# A minibinder against steroid delta-isomerase

The binder covers a largely hydrophobic stretch of helix near the C-terminus of steroid delta-isomerase from Pseudomonadota, along with nearby loops. All structures and outcomes here are computed, so every statement about binding is a prediction from a modelled interface.

Target sequence: MTRAAAERLAEFYATLTPQSLASLADFYAPDARFVDPFNDVTGLDAIAHIFRHMFATVEAPRFEVTSCLAGEREAMLAWTFRFGAGRACREIRGVTQLRFDAGGRVIEHIDHWDPARQLYEHIPLIGCILRTLRHRLAAP

Starting binder, 76 residues: SLGGMSIEEVIQILKDALEILQMIIRNTDSPFIRRESEDLVYEVKDIVTMAFNKGYLTPQQTRDLMDMADDVLFNN

Co-folded model of the target and the binder:
């Protein structure tokens, strides 16, 4: 029961598109709490906003759930999040801690991953982009 | 010149950089990473100043970007 709900959620993430966010209520309770390193929000509208922001700011985002452990009303999903096109594909690895209601919808979702370790590699790229913009603006 | 980019694209690039840098600054426990990230926020401010002085940005666009950069630097 809980494992099936967790596997349904894993498939939802693996096939996630801006259009599939319309189905968010099939997976999350209306008052679900969603926490990640940057957010702690409640409710479907707020959760949808997090995903819409991701699609607006991240190129070619895709999730792969690599492991699922399920208890009575709880589950843990290990995942890899990849983004970017071409050869410069980047990767973040993490774990999602889930609690479910009796109907199998998520009431609590907590993402665990290390932004400092997995994000700081972007600093040189940002530096390159900004230097390029400065050079273009300095041109006559 | 913007090298074929629209000013709207430049604004979005700067906003995206500031959001990433804020995420890094808020979460790092490394003084080195924090300083490098803050230096890049100052680079964003320099670019915004240059773009404004060359007439690419309105005063409102300039204020909005500078407020974002200052928020990253001073309200983390």
């Amino acid at each position: 029961m809980t494992r099936a709900a967790a596997e349904r959620l894993a498939e939802f993430y693996a096939t996630l598109t801006p259009q599939s966010l319309a189905s968010l209520a099939d997976f999350y309770a209306p008052d679900a709490r969603f926490v990640d390193p940057f957010n702690d929000v409640t409710g479907l509208d707020a959760i949808a906003h997090i995903f819409r922001h991701m699609f607006a700011t991240v190129e070619a985002p895709r999730f792969e759930v690599t492991s699922c452990l399920a208890g009575e009303r709880e589950a843990m999903l290990a995942w890899t999040f990849r983004f970017g096109a071409g050869r410069a594909c980047r990767e973040i690895r993490g774990v999602t801690q889930l609690r479910f209601d009796a109907g199998g919808r998520v009431i609590e979702h907590i993402d665990h991953w290390d932004p400092a370790r997995q994000l700081y590699e972007h600093i040189p790229l940002i530096g390159c982009i900004l230097r390029t913009l400065r050079h273009r603006l300095a041109a006559p | 010149s913007l090298g074929g980019m629209s000013i709207e694209e430049v604004i979005q690039i700067l906003k995206d950089a500031l959001e990433i840098l804020q995420m890094i600054i808020r979460n790092t426990d490394s003084p080195f990473i924090r300083r490098e990230s803050e230096d890049l926020v100052y680079e964003v401010k320099d670019i915004v100043t240059m773009a404004f002085n060359k007439g690419y940005l309105t005063p409102q666009q300039t204020r909005d970007l500078m407020d974002m950069a200052d928020d990253v630097l001073f309200n983390n």

At the start, the binder's first two helices lie against target residues L119, I123, I126, L130 and L137. Every substitution is in the binder, and each variant is compared with the reference, the best design so far.

## The target's central helix and its flanks

Would I regret ordering L40A?

Result: Probably; predicted binding gets worse. L40, in binder helix 2, rests against target I123, I126 and L130. With alanine, no reliable pose emerges, suggesting that a methyl group is too small for this hydrophobic site.

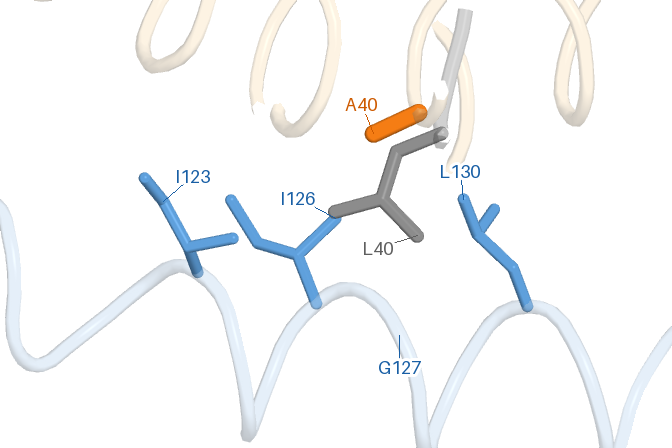
L40A near target I123, I126 and L130, with the old side chain gray, the new one orange and target residues blue. Dashes in these pictures mark polar contacts in a single prediction; the text follows the consensus of the predictions, so the two can differ.

Should I prioritize A17E?

Result: Yes; predicted binding rises. A17, in binder helix 1, only grazes target I126. Glutamate packs against it and forms a salt bridge with target R90, a pairing that plausibly explains the gain. The variant becomes the reference.

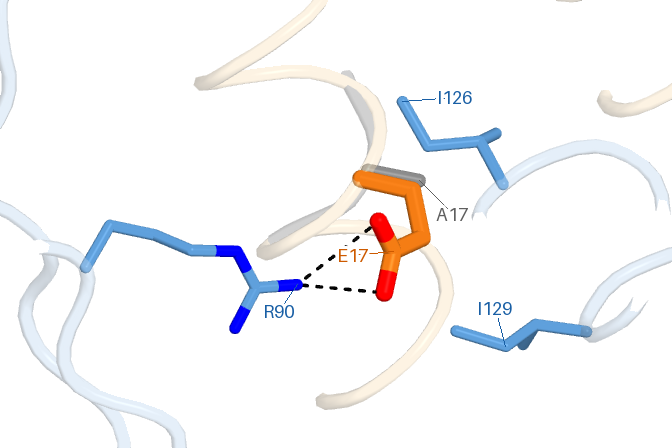
A17E near target R90, I126 and I129, with the two designs superimposed.

Is E19D tolerated without loss of affinity?

Result: Yes; predicted affinity is about the same. Both acids rest against target E59 from helix 1, and aspartate brings its negative charge close to that residue's own, at no evident cost. The reference keeps E19.

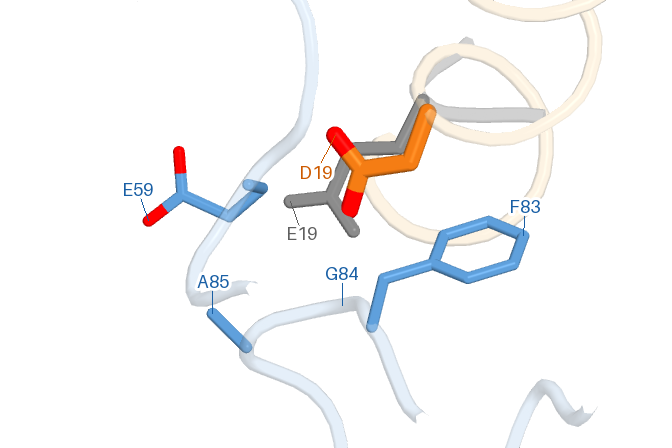
E19D near target E59 and A85.

Which direction does binding move with K54R?

Result: Nowhere; the prediction stays flat. At the end of helix 2, either basic side chain hydrogen-bonds to the backbone of target L137 and A138. Binder M23 also gains contact with target V58, but the reference stands.

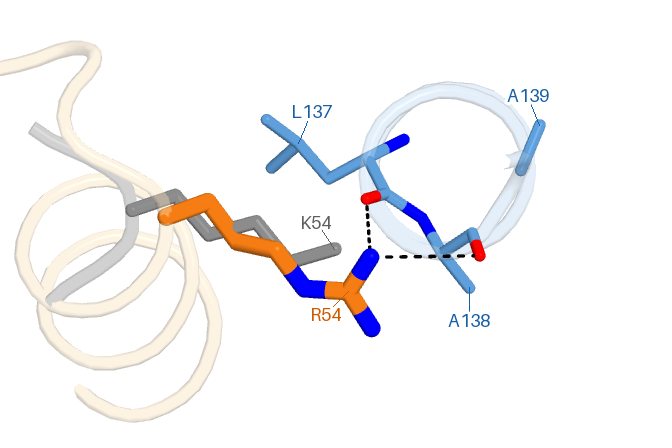
K54R near target L137, A138 and A139.

Does E17L lose or gain affinity?

Result: It loses a great deal of predicted affinity, and no dependable pose is found. Leucine could suit target I126 but cannot form glutamate's salt bridge with R90, so this position seems to need more than hydrophobic bulk. E17 stays.

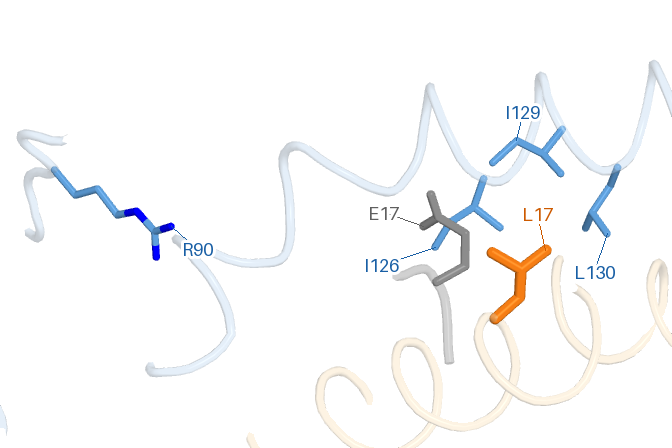
E17L near target R90, I126 and I129.

## The edges of the interface

Would I regret ordering A51L?

Result: Not really; predicted binding hardly changes. Alanine in helix 2 already touches target L137, and the larger leucine finds no further partner. The reference keeps A51.

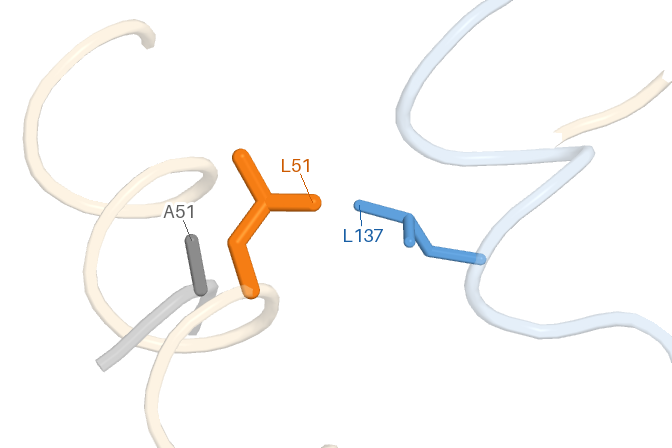
A51L beside target L137.

Does M5W deserve priority?

Result: Not particularly; predicted binding is similar. M5, in the binder's N-terminal loop, brushes target L133 and R136. Tryptophan lies more fully against both, but the added contact brings no clear benefit, and M5 remains.

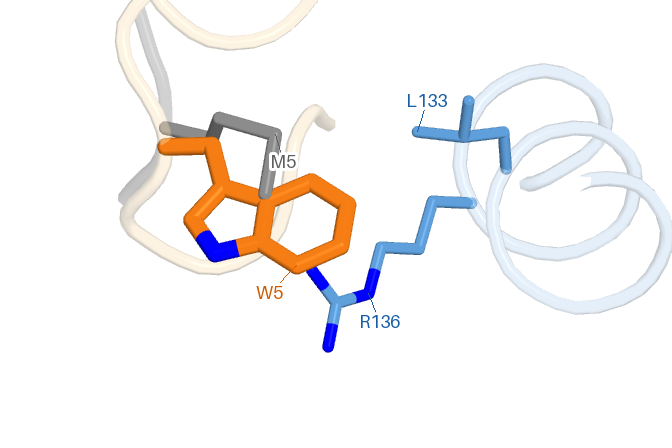
M5W near target L133 and R136.

Is Q12T tolerated?

Result: Yes, with predicted affinity essentially unchanged. Q12, in helix 1, scarcely reaches target G86, and threonine makes no lasting contact, so there is apparently little to lose. The reference stands.

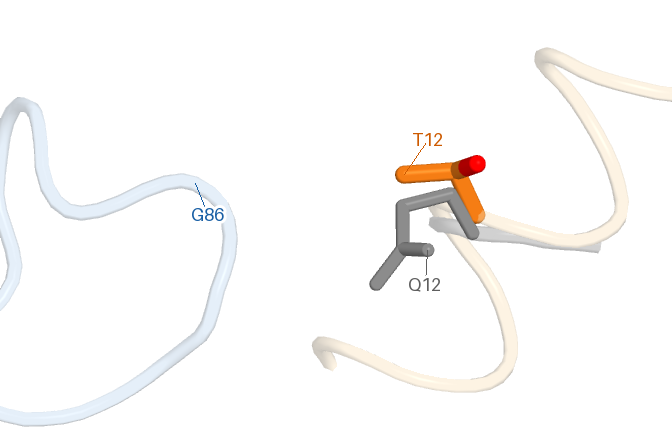
Q12T near target G86.

## Helix 1 beside the target's R90

Which way does binding move with I20M?

Result: Upward, in the prediction. Both side chains pack against target F83, R90, H122 and I126, but the longer, more flexible methionine may fit among them better. Elsewhere, binder M5 and M23 gain contact with target R136 and V58, respectively, and binder E19 hydrogen-bonds to the backbone of target A85. This variant is the new reference.

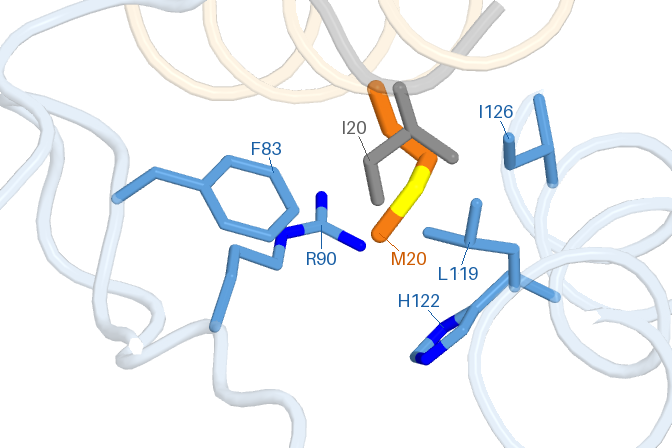
I20M among target F83, R90, H122 and I126.

Does M20T gain or lose affinity against the reference?

Result: It loses heavily in predicted affinity. Threonine hydrogen-bonds to target R90 and still touches I126, but gives up F83 and H122, while binder D16 loses its backbone hydrogen bond to R90. A short polar side chain apparently cannot replace the packing. M20 stays.

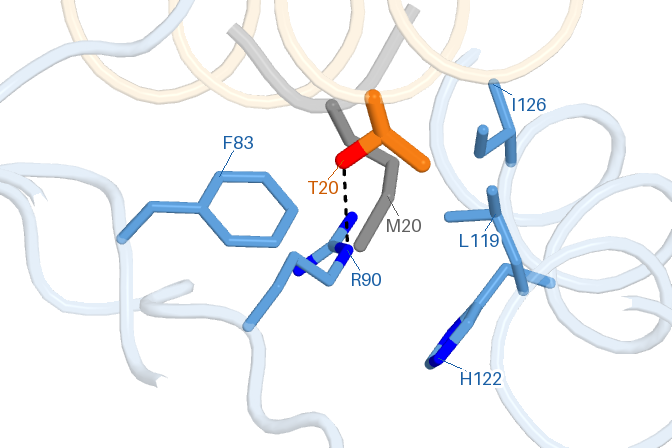
M20T among target F83, R90, H122 and I126.

Would I regret ordering E17G?

Result: Probably; predicted binding weakens. Glycine has little contact with target R90 or I126 and may also destabilize the helix. Farther away, binder M50 gains contact with target A138, while binder S1 and K54 lose hydrogen bonds to the target backbone. The missing salt bridge could account for the losses with both glycine and leucine, though not for leucine faring worse. E17 remains.

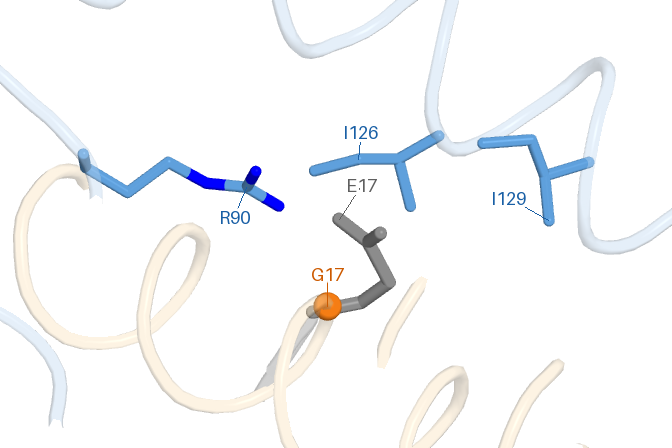
E17G near target R90, I126 and I129.

## Helix 2, its following loop and the rim at the target's E59

Should I prioritize Y56S?

Result: There is no particular reason; predicted binding holds about level. Y56, in the loop after helix 2, leans on target L137, whereas serine has no steady partner. Binder S1, M5 and E9 also lose contacts, including the salt bridge from E9 to target R87. These interactions seem dispensable here, but the reference keeps Y56.

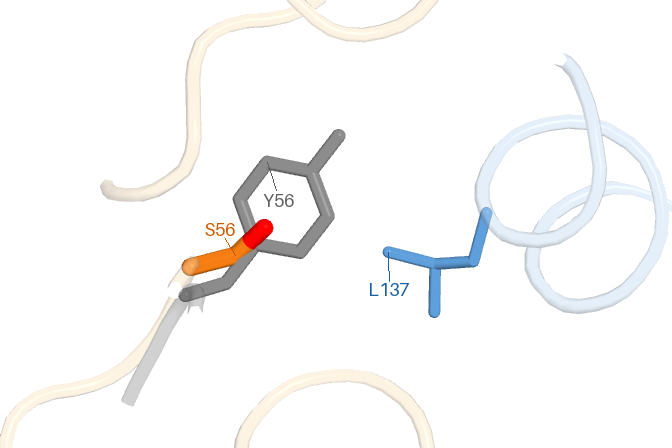
Y56S near target L137.

Is L40I+K54R tolerated without loss of affinity?

Result: Yes, and predicted affinity even improves. I40 touches target I123, I126 and L130 more lightly than leucine does. R54 keeps the hydrogen bonds to the target backbone and also packs against A138. Binder M20 gains contact with target L119, and binder E36 with I123. K54R alone is neutral on an earlier reference, but this variant cannot divide the credit. Both substitutions are carried forward.

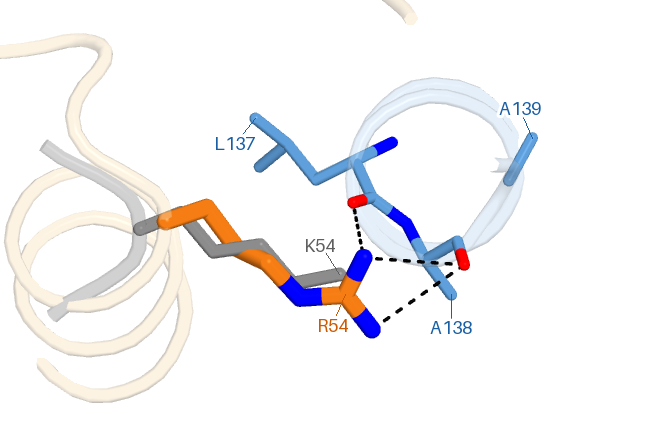
K54R, one of the two substitutions, near target L137, A138 and A139.

Which direction does binding move with E19D on this reference?

Result: Downward, in the prediction. E19 now has a hydrogen bond to the backbone of target A85, which the shorter aspartate loses while staying near the like-charged E59. Binder M20 also loses target L119, though binder D16 gains A88. The hydrogen bond is absent in the earlier test of E19D, which may be why that one is neutral. E19 stays.

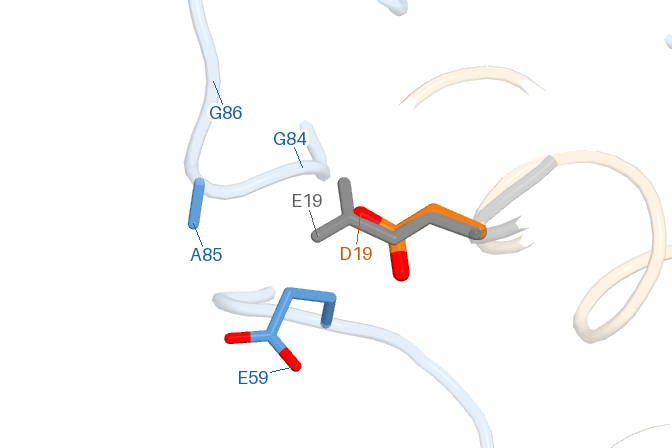
E19D near target E59, G84 and A85.

Does I40L lose or gain affinity?

Result: It loses predicted affinity. Leucine restores fuller packing on target I123, I126 and L130, while binder E36 loses I123. Because R54 is still present, this isolates a benefit from isoleucine, which the reference keeps. Direct contacts do not explain the preference; the branched shape may let neighbouring residues settle better.

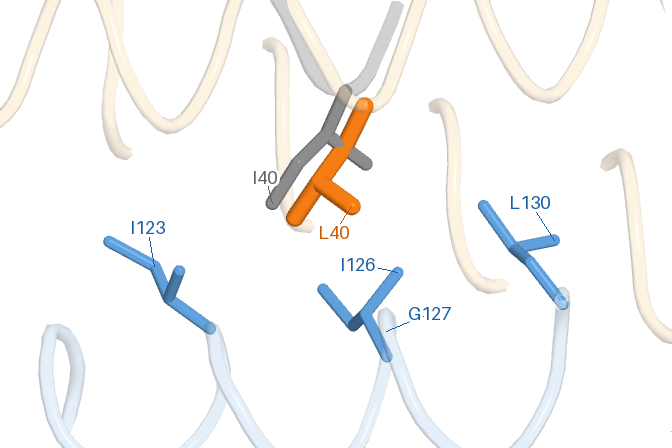
I40L near target I123, I126 and L130.

## The helix ends near the target's T57 and L137

Would I regret ordering R26N?

Result: No; predicted binding improves. R26, at the end of helix 1, rests on target T57 and makes a backbone hydrogen bond to H53. Asparagine instead hydrogen-bonds to T57. Next door, binder N27 gains packing on target W113 and L119 and a backbone hydrogen bond to Y120, while binder M20 and M23 lose L119. The compact amide may help this end of the helix seat itself. The variant becomes the reference.

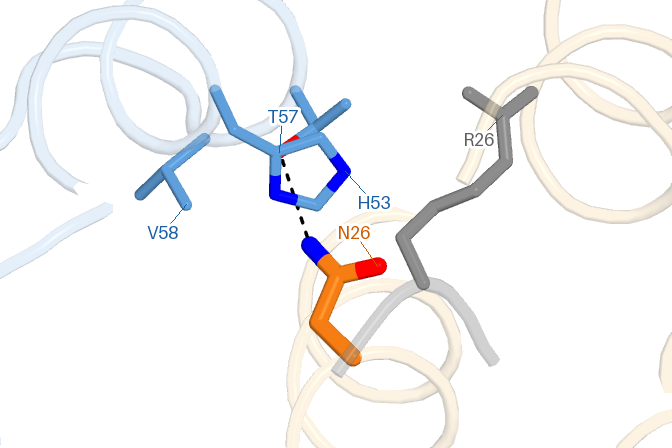
R26N near target H53, T57 and V58.

Should I prioritize M20S?

Result: No; predicted binding falls sharply. Methionine's packing on target F83, R90, H122 and I126 gives way to a model with no trustworthy pose. As with threonine, a small polar side chain probably leaves the site underfilled. M20 remains.

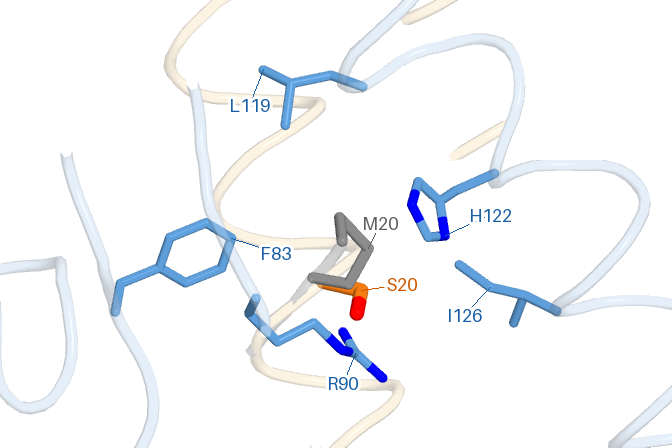
M20S among target F83, R90, H122 and I126, with the two designs superimposed.

Is N26L+A51Y tolerated?

Result: No; much predicted affinity is lost. L26 touches target T57 but cannot keep asparagine's hydrogen bond. Y51 retains target L137 and adds packing on L133 and a hydrogen bond to its backbone, while binder S1 and L2 lose target A139 and L137, respectively. The missing bond to T57, crowding by tyrosine, or both could be responsible. Neither substitution is kept.

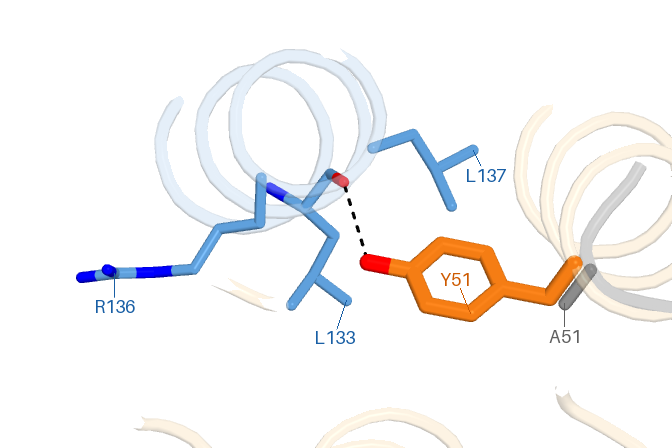
A51Y, one of the two substitutions, near target L133, R136 and L137.

## The whole interface

The best design carries A17E+I20M+R26N+L40I+K54R. It has a confidently modelled interface and is predicted to bind far better than the start.

Final binder: SLGGMSIEEVIQILKDELEMLQMIINNTDSPFIRRESEDIVYEVKDIVTMAFNRGYLTPQQTRDLMDMADDVLFNN

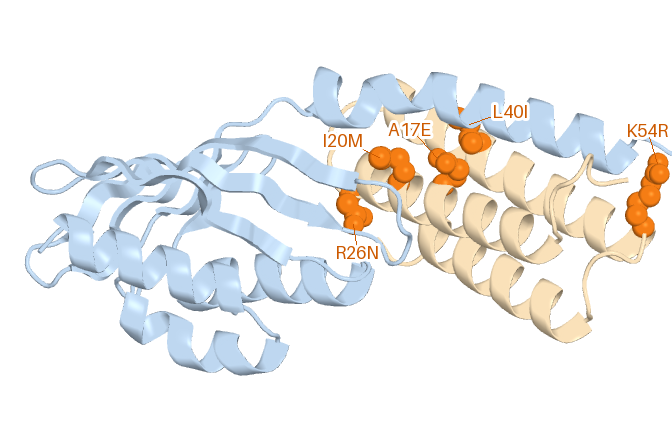
The final complex, with the target pale blue, the binder pale orange and side chains that differ from the start as orange spheres.

The predictions favor a binder that covers the target's hydrophobic helices and secures helix 1 with well-placed polar contacts. Binder positions 17 and 20 are especially sensitive: they favor a glutamate paired with target R90 and a long hydrophobic side chain, preferably methionine, among F83, R90, H122 and I126. Position 26 favors asparagine, bonded to target T57. Position 40 favors a sizeable aliphatic residue facing target I123, I126 and L130, with isoleucine ahead of leucine. At position 19, glutamate is safer than aspartate.

Binder positions 5, 12, 51, 54 and 56 tolerate the single substitutions tried, without a predicted gain. The changes to avoid are leucine or glycine at 17, small polar residues at 20, alanine at 40 and the N26L+A51Y pair. For this target, the predictions favor matched shape and charge over simply adding contact.